Researcher: The target is a HAD-IA family hydrolase from Holdemania: MIKGIIFDCDGVLTDTEPKFTKGMMDHLHALGIQADPQDLETFCGMTLRRSCEEVMKRYKIDQLDLDQFIEDEQRCYDRYFQDDQMFPMPGLIEFLDFLQKQGIQLAVATSSSTAYIQHLLDLFQIKDRFSVVVAGDQVENGKPAPDIYYKAMAELGLPGSVLAVIEDSENGIAAAKKAGLYTIGFKASEIVQNTAQADVEVRDYAELMQLKNLF

The starting design is a 73-residue minibinder: RFRFRRLLSVLFDDRLSADSRRRALFRFEFFFPQEYREARRLAGGSDDDADLTRGFREYINREYGNFDEEYRR

A model of the two together, with the target as the first chain:
Amino acid sequence: MIKGIIFDCDGVLTDTEPKFTKGMMDHLHALGIQADPQDLETFCGMTLRRSCEEVMKRYKIDQLDLDQFIEDEQRCYDRYFQDDQMFPMPGLIEFLDFLQKQGIQLAVATSSSTAYIQHLLDLFQIKDRFSVVVAGDQVENGKPAPDIYYKAMAELGLPGSVLAVIEDSENGIAAAKKAGLYTIGFKASEIVQNTAQADVEVRDYAELMQLKNLF
Amino acid sequence: RFRFRRLLSVLFDDRLSADSRRRALFRFEFFFPQEYREARRLAGGSDDDADLTRGFREYINREYGNFDEEYRR
Repeated sequence: MIKGIIFDCDGVLTDTEPKFTKGMMDHLHALGIQADPQDLETFCGMTLRRSCEEVMKRYKIDQLDLDQFIEDEQRCYDRYFQDDQMFPMPGLIEFLDFLQKQGIQLAVATSSSTAYIQHLLDLFQIKDRFSVVVAGDQVENGKPAPDIYYKAMAELGLPGSVLAVIEDSENGIAAAKKAGLYTIGFKASEIVQNTAQADVEVRDYAELMQLKNLF
Repeated sequence: RFRFRRLLSVLFDDRLSADSRRRALFRFEFFFPQEYREARRLAGGSDDDADLTRGFREYINREYGNFDEEYRR
């Protein structure tokens, strides 16, 4: 039976990947333009400058300076990282309650900074649920190196055989697998990454709670 | 990574404002501290924006080959 779970942050505790489309939608709306979200998704793979060029061409925004449009887009995007736009991944709180009722120890292993993860856990009012928090600035080598998971394991004081990792990214799964940990590919983000290397894949926390071999 | 790629495209775009590049460097430190630390090391430990940008170019070329050319387009 699992005695501890190590959570990734982005795509697991909160979803940050789709904020590009939301920011661009707000920007275009402020200009009086109603955009199709599917059109905007086709621009996500471009550089910022190129995507802004294509958006301005697509919506016939020809009286604005491109550099100013880019600056305005950056501000719209950044708005979605303000506290009132940051939310727990759906089902997270229920899942944390489920784990605590079973006496399962909780840790975070994030590639992001200590400042970011501490703020996020405070904002979601779940900081005291995690006995271990390891941030990217606390290890020498980031994901896909296993360093962050080795540190989380050491701080939990638990053998890897009773630990599971929840990850949404190819690099994060590689890091967890290199650390010898059972790895759950979490596919709940609006923008799904390659989780094929995980030991199991789940679409949300409700599905994760049904994994009888862990709980 | 979309967020990572977006920040690089801002950092490497000489036509954007110095303030935009400074904000991108802050966001690299906040969200991608490992990459930021390596870029700073390659910049000789400098906190100067131009040196850090050069450090990031060196880091990306080392890790991804000619990735710098791709991010400038």

Where do they meet?

Modeller: The binder's first helix lies against target Phe20 and the stretch from Cys44 to Leu48. Its second runs along target Glu71, Gln74, Asp78 and Phe81, and its third begins at the target loops around Ser112 and Gly142. All structures and binding changes here are computed predictions, not experimental observations.

Researcher: Binder Phe30 hydrogen-bonds through its backbone to target Ser113 and rests on Ala115 and Tyr116. Binder Gln34 hydrogen-bonds to the backbone of target Gly136, Val139 and Gly142. F30M+Q34N: keep or toss?

Modeller: Either. Predicted binding is about the same, so the starting design remains the current lead. Met30 retains the Ser113 bonds and Tyr116 contact, while the shorter Asn34 only grazes its loop.

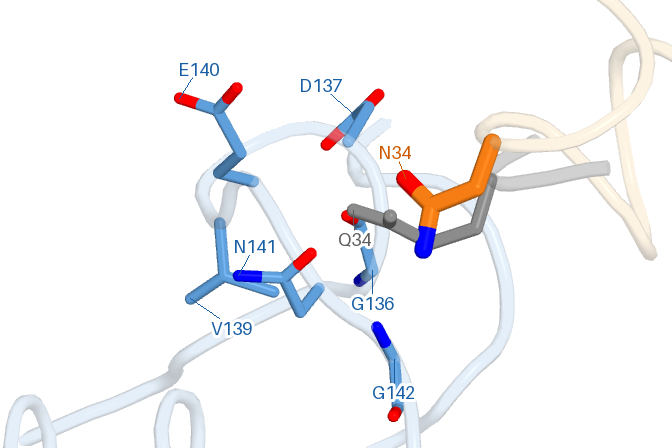
Q34N beside target Gly136, Val139 and Gly142, with the old side chain gray, the new one orange and target residues blue. Here and below, any dashes link polar atoms that lie close in one sampled model; the text counts only contacts that most of the models share.

Researcher: True or false: F30M alone, at that spot beside target Ser113, Ala115 and Tyr116, would cost predicted binding.

Modeller: False; it gains predicted binding and becomes the current lead. Met30 holds Ser113 and Tyr116 but loses Ala115, so the contacts don't explain the gain. The comparison does suggest that Q34N cancelled it in the previous design.

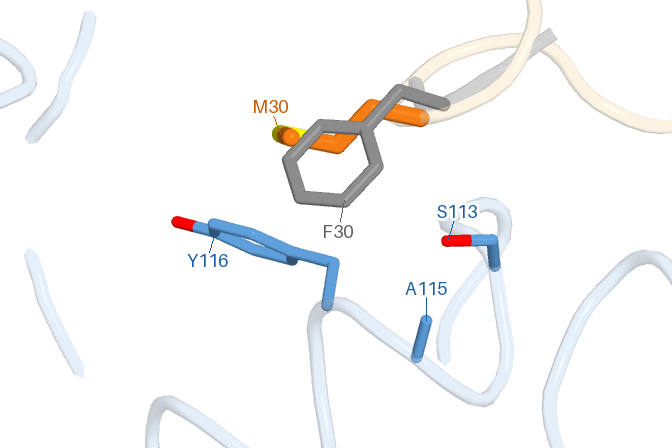
F30M with target Ser113, Ala115 and Tyr116.

Researcher: Binder Phe31 sits against target Phe81 and Tyr116. How does F31I rank against the current lead?

Modeller: They look equivalent in the model, and Phe31 stays. Ile31 leaves both rings and merely brushes target Ser111 and Ser112, so that aromatic packing seems dispensable.

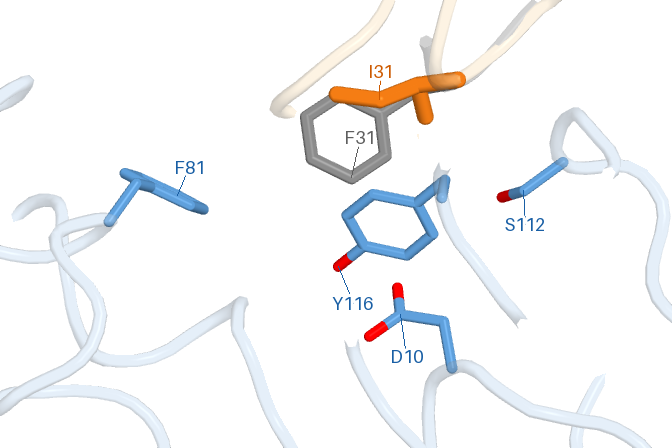
F31I with target Phe81, Ser112 and Tyr116.

Researcher: Binder Arg23 forms a salt bridge with target Asp78, near Arg75, and binder Gln34 has its backbone partners. Claim: R23Q+Q34M is predicted to bind better. Agree?

Modeller: Disagree; it is predicted to bind worse. Gln23 hardly reaches Asp78, and Met34 lies along target Val139 to Gly142 without hydrogen bonds. Either polar loss could be responsible.

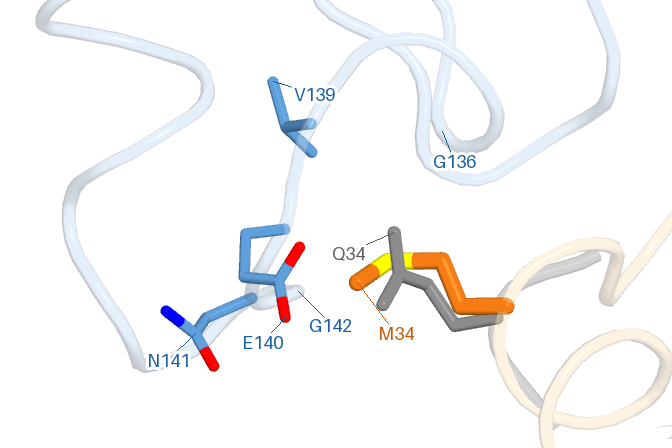
Q34M with target Gly136 and Val139 to Gly142.

Researcher: Binder Arg6 leans on target Phe20 and hydrogen-bonds to Ser51. Any predicted benefit from R6T?

Modeller: No benefit, no harm, and Arg6 stays. Thr6 just skims target Met46 and Leu48, which suggests the long side chain contributes little overall.

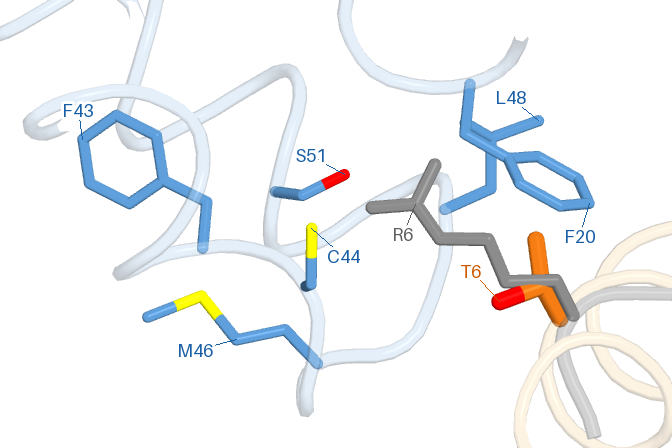
R6T with target Phe20, Met46, Leu48 and Ser51.

Researcher: Binder Phe2 covers target Cys44 and Gly45, binder Arg23 pairs with target Asp78, and binder Arg37 hydrogen-bonds to the backbone of target Val139 and Glu140. F2L+R23L+R37M: keep or toss?

Modeller: Toss; predicted binding worsens. Leu2 shifts to target Glu17, Leu23 scarcely meets Asp78, and Met37 finds no stable partner. Losing the arginines' polar contacts may hurt, but no substitution is isolated.

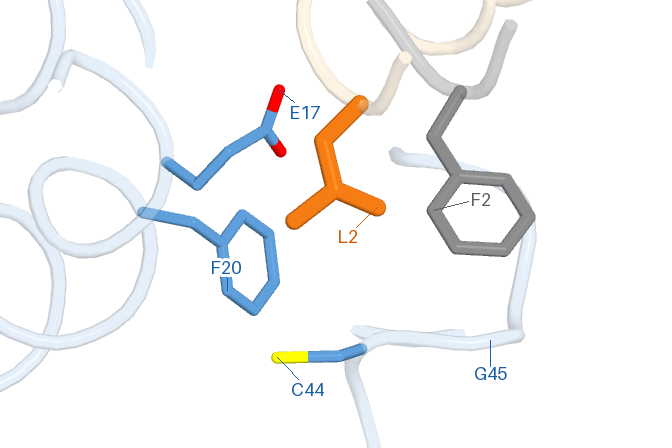
F2L with target Glu17, Phe20, Cys44 and Gly45.

Researcher: Binder Arg3 makes a salt bridge with target Asp10 and a hydrogen bond to Thr16. Binder Ser20 hydrogen-bonds to target Glu71 and Gln74. True or false: R3L+S20T would cost predicted binding.

Modeller: False; predicted binding improves, and this becomes the current lead. Leu3 settles against target Tyr77 and Phe81, while Thr20 keeps the Glu71 bond and rests on Gln74. A nonpolar side chain plausibly suits those rings, though the credit may belong to either substitution.

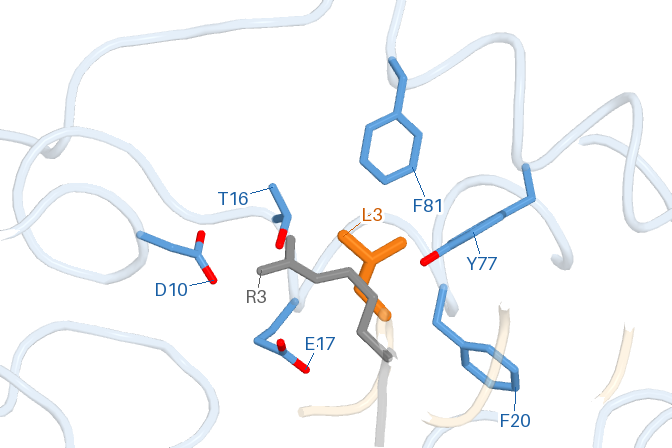
R3L with target Asp10, Thr16, Tyr77 and Phe81.

Researcher: Binder Arg1 hydrogen-bonds through its backbone to target Glu17. Binder Arg15 touches target Asp67 and the similarly charged Arg49. Which is predicted to bind more strongly, R1S+R15K or the current lead?

Modeller: Neither, so the lead stands. Ser1 also hydrogen-bonds to Glu17, and Lys15 keeps both the Asp67 contact and a positive charge near Arg49. The chemistry changes little.

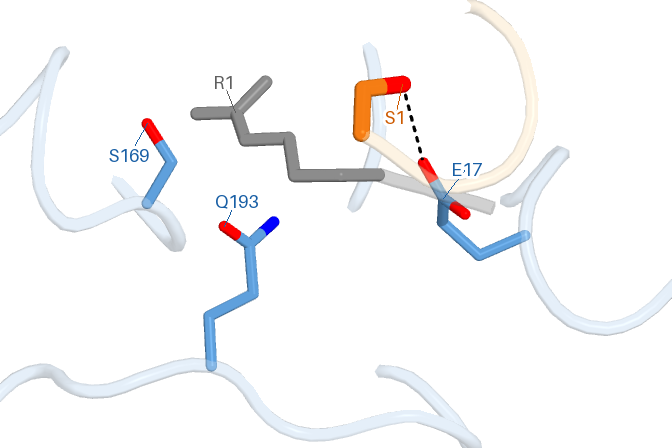
R1S with target Glu17, Ser169 and Gln193.

Researcher: Binder Ser9 touches target Thr47 and hydrogen-bonds to the Leu48 backbone. Claim: S9D is predicted to bind better. Agree?

Modeller: Disagree; the prediction is about equal, and the lead is unchanged. Asp9 preserves both interactions and adds packing against Leu48. Either small polar residue apparently serves.

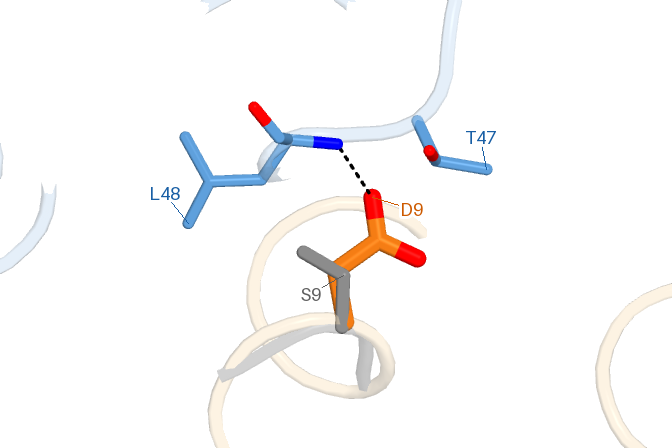
S9D with target Thr47 and Leu48.

Researcher: Back to binder Arg1 and its backbone bond to target Glu17. Any predicted benefit from R1S alone?

Modeller: None, and no penalty, so Arg1 remains. Ser1 again bonds to Glu17, suggesting that the positive charge is optional.

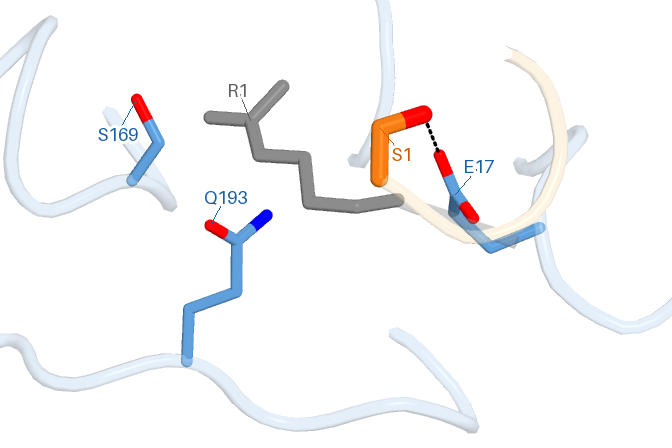
R1S on its own, with target Glu17, Ser169 and Gln193.

Researcher: Binder Glu69, in the fifth helix, has no lasting contact with the target. E69A: keep or toss?

Modeller: Either; predicted binding is unaffected, and the lead stays. Ala69 makes no stable contact either, as fits a position outside the interface.

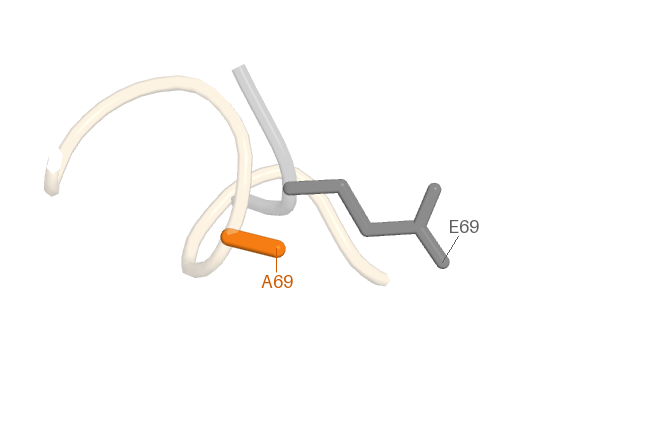
E69A, with no target residue close enough to draw.

Researcher: Binder Phe2 now touches target Glu17, Cys44 and Ile191, and binder Gln34 still bonds to the target's Gly136, Val139 and Gly142 backbone. True or false: F2W+Q34E would cost predicted binding.

Modeller: True, and the predicted loss is large. Trp2 contacts Cys44, Gly45 and Ile191 but leaves Glu17. Glu34 keeps only the Gly142 bond, and binder Arg37 loses target Glu140. Glutamate cannot donate hydrogen bonds to backbone carbonyls as glutamine can, which may explain it, though tryptophan's bulk could also matter.

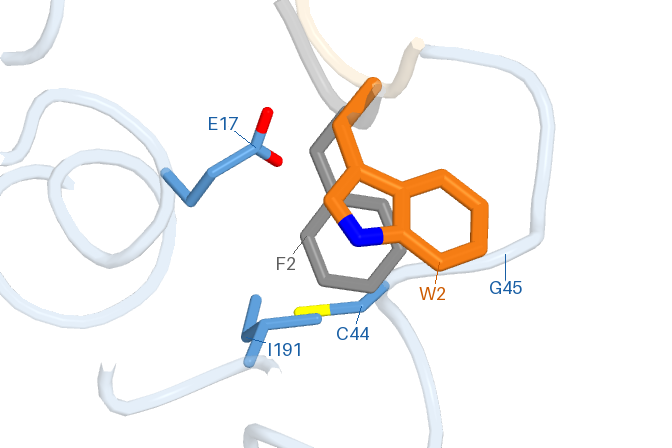
F2W with target Glu17, Cys44, Gly45 and Ile191.

Researcher: Binder Leu16 lies against target Ile70 and Glu71, while binder Glu70 only grazes target Thr47. How does L16A+E70D rank against the current lead?

Modeller: The lead is predicted to bind more strongly. Ala16 loses both partners and just brushes target Arg49, and Asp70 has no stable contact. The lost hydrophobic packing is the likelier cause, although the substitutions aren't separated.

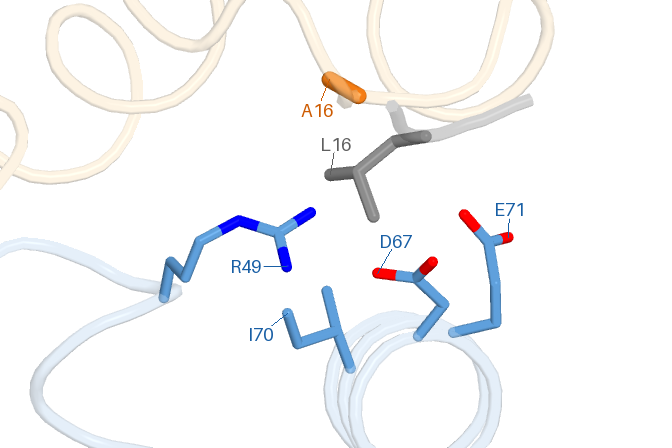
L16A with target Arg49, Asp67, Ile70 and Glu71.

Researcher: Binder Asp13 forms a salt bridge with target Arg49, and binder Arg15 touches target Arg49 and Asp67. Binder Pro33 nestles among target Ser111 to Ser113, Gly136 and Asp137. Claim: D13E+R15L+P33L is predicted to bind better. Agree?

Modeller: Disagree; it is predicted to bind far worse. The model cannot place this variant reliably, so there are no new contacts to interpret and no basis for blaming one substitution.

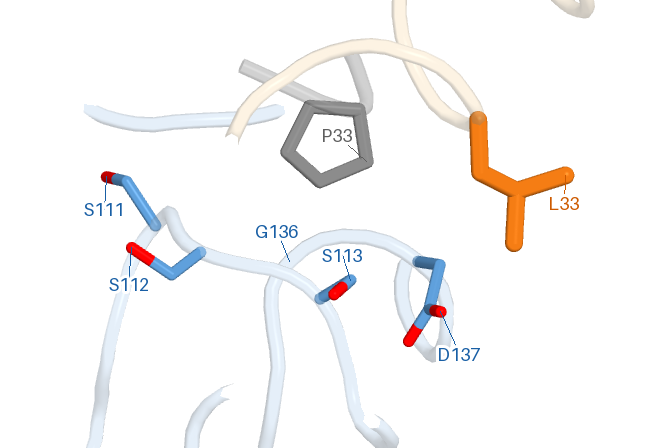
P33L, with the variant laid onto the earlier design's pose, beside target Ser111 to Ser113, Gly136 and Asp137.

Researcher: Binder Arg5 lightly touches target Gly45, and binder Asp13 pairs with target Arg49. Any predicted benefit from R5L+D13N?

Modeller: No benefit, no harm, and neither is carried forward. Leu5 has no lasting partner, and Asn13 hydrogen-bonds to target Asp67 instead. That new bond may offset the missing salt bridge.

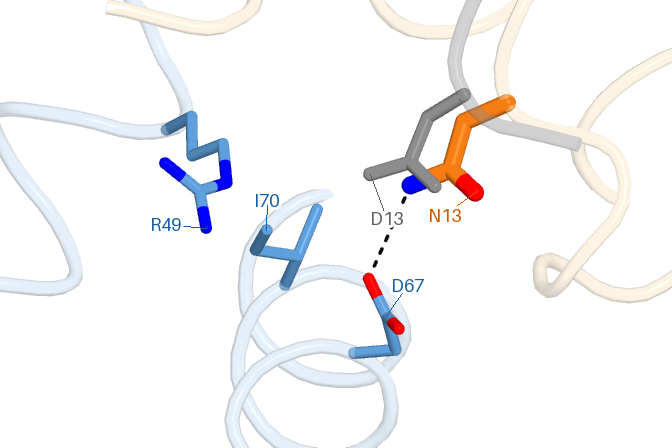
D13N with target Arg49, Asp67 and Ile70.

Researcher: Binder Ser17 hydrogen-bonds to target Glu71. Binder Arg27 bonds to target Asp78, including a salt bridge, and touches Phe81. Binder Arg73 lies against target Arg49 and pairs with Glu53. S17N+R27F+R73S: keep or toss?

Modeller: Either; predicted binding holds level, so the lead stands. Asn17 keeps its backbone bond to Glu71, Phe27 rests on Asp78 and Phe81, and Ser73 skims target Thr47 and Arg50. Ring packing and less repulsion from Arg49 might balance the lost salt bridges.

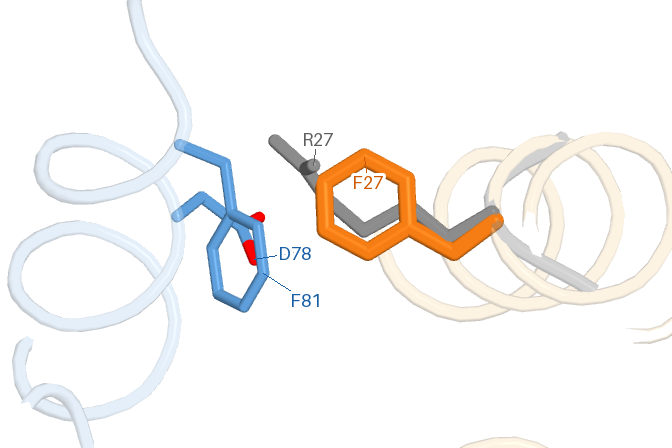
R27F with target Asp78 and Phe81.

Researcher: Return to binder Pro33, against target Ser111 to Ser113, Gly136 and Asp137. True or false: P33L alone would cost predicted binding.

Modeller: True; predicted binding drops. Leu33 keeps Gly136 and Asp137 but loses the serines. Binder Met30 also loses a hydrogen bond to target Ser113, and binder Arg27 its bonds to target Asp78. Compact proline probably fits this spot and steadies the start of its helix. The drop is smaller than with D13E+R15L+P33L, so those other substitutions likely added to that loss.

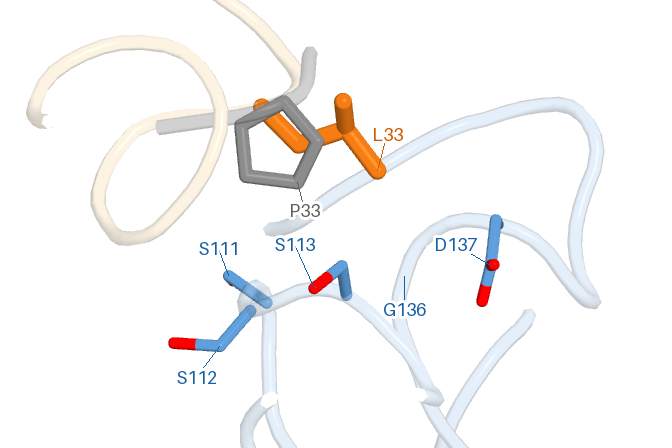
P33L with target Ser111 to Ser113, Gly136 and Asp137.

Researcher: Binder Phe2 touches target Glu17, Cys44 and Ile191, binder Leu3 meets target Tyr77 and Phe81, and binder Ser9 holds target Thr47 and Leu48. How does F2M+L3M+S9D rank against the current lead?

Modeller: The variant appears stronger in the model and takes the lead. Met2 lies against target Phe20 and Cys44, Met3 against Phe81, and Asp9 keeps the Leu48 backbone bond while touching Thr47 and Leu48. S9D alone made no difference, which points to one or both methionines, or to the combination. Their flexibility may suit these nonpolar surfaces.

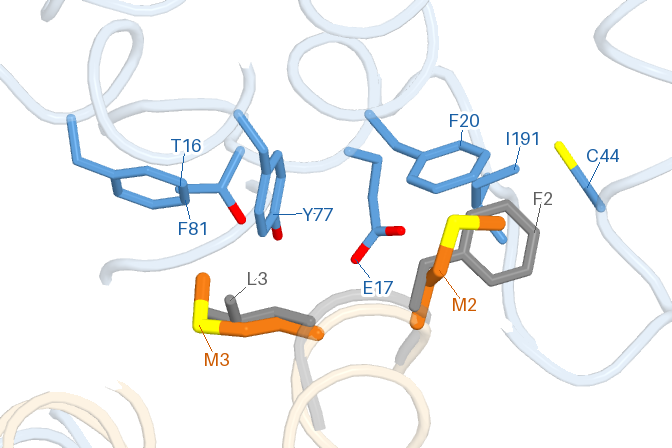
F2M and L3M with target Phe20, Cys44, Tyr77 and Phe81.

Researcher: Which design is best overall?

Modeller: That one, carrying F2M+R3M+S9D+S20T+F30M relative to the start. It is predicted to bind far better than the starting design, with a confidently modelled interface: RMMFRRLLDVLFDDRLSADTRRRALFRFEMFFPQEYREARRLAGGSDDDADLTRGFREYINREYGNFDEEYRR

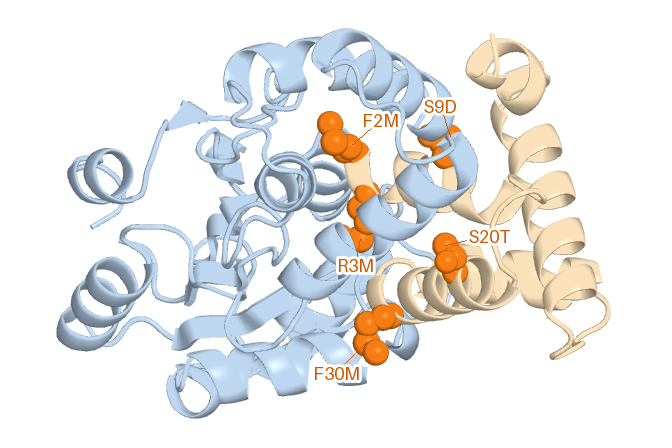
The final complex, with the target pale blue, the binder pale orange and side chains that differ from the start as orange spheres.

Researcher: What does this target want from a binder?

Modeller: The predictions favor flexible nonpolar side chains at binder positions 2, 3 and 30, facing target Phe20 and Cys44, Phe81, and Tyr116 respectively. They favor Pro33 against the target's serine loop, and Gln34 hydrogen-bonding to the backbone from Gly136 to Gly142. Of these, only positions 30 and 33 are changed singly.

Grouped substitutions also support keeping binder Leu16 on target Ile70, Thr20 on Glu71 and Gln74, Arg23 paired with Asp78, and Arg37 on the Val139 and Glu140 backbone. Binder positions 1, 5, 6, 9, 13, 17, 27, 31, 69 and 73 look more tolerant.

The predictions argue against leucine at 33 and, less certainly, against shortening, charging or removing the amide side chain at 34, trimming Leu16, neutralizing Arg23 or Arg37, and putting tryptophan at 2.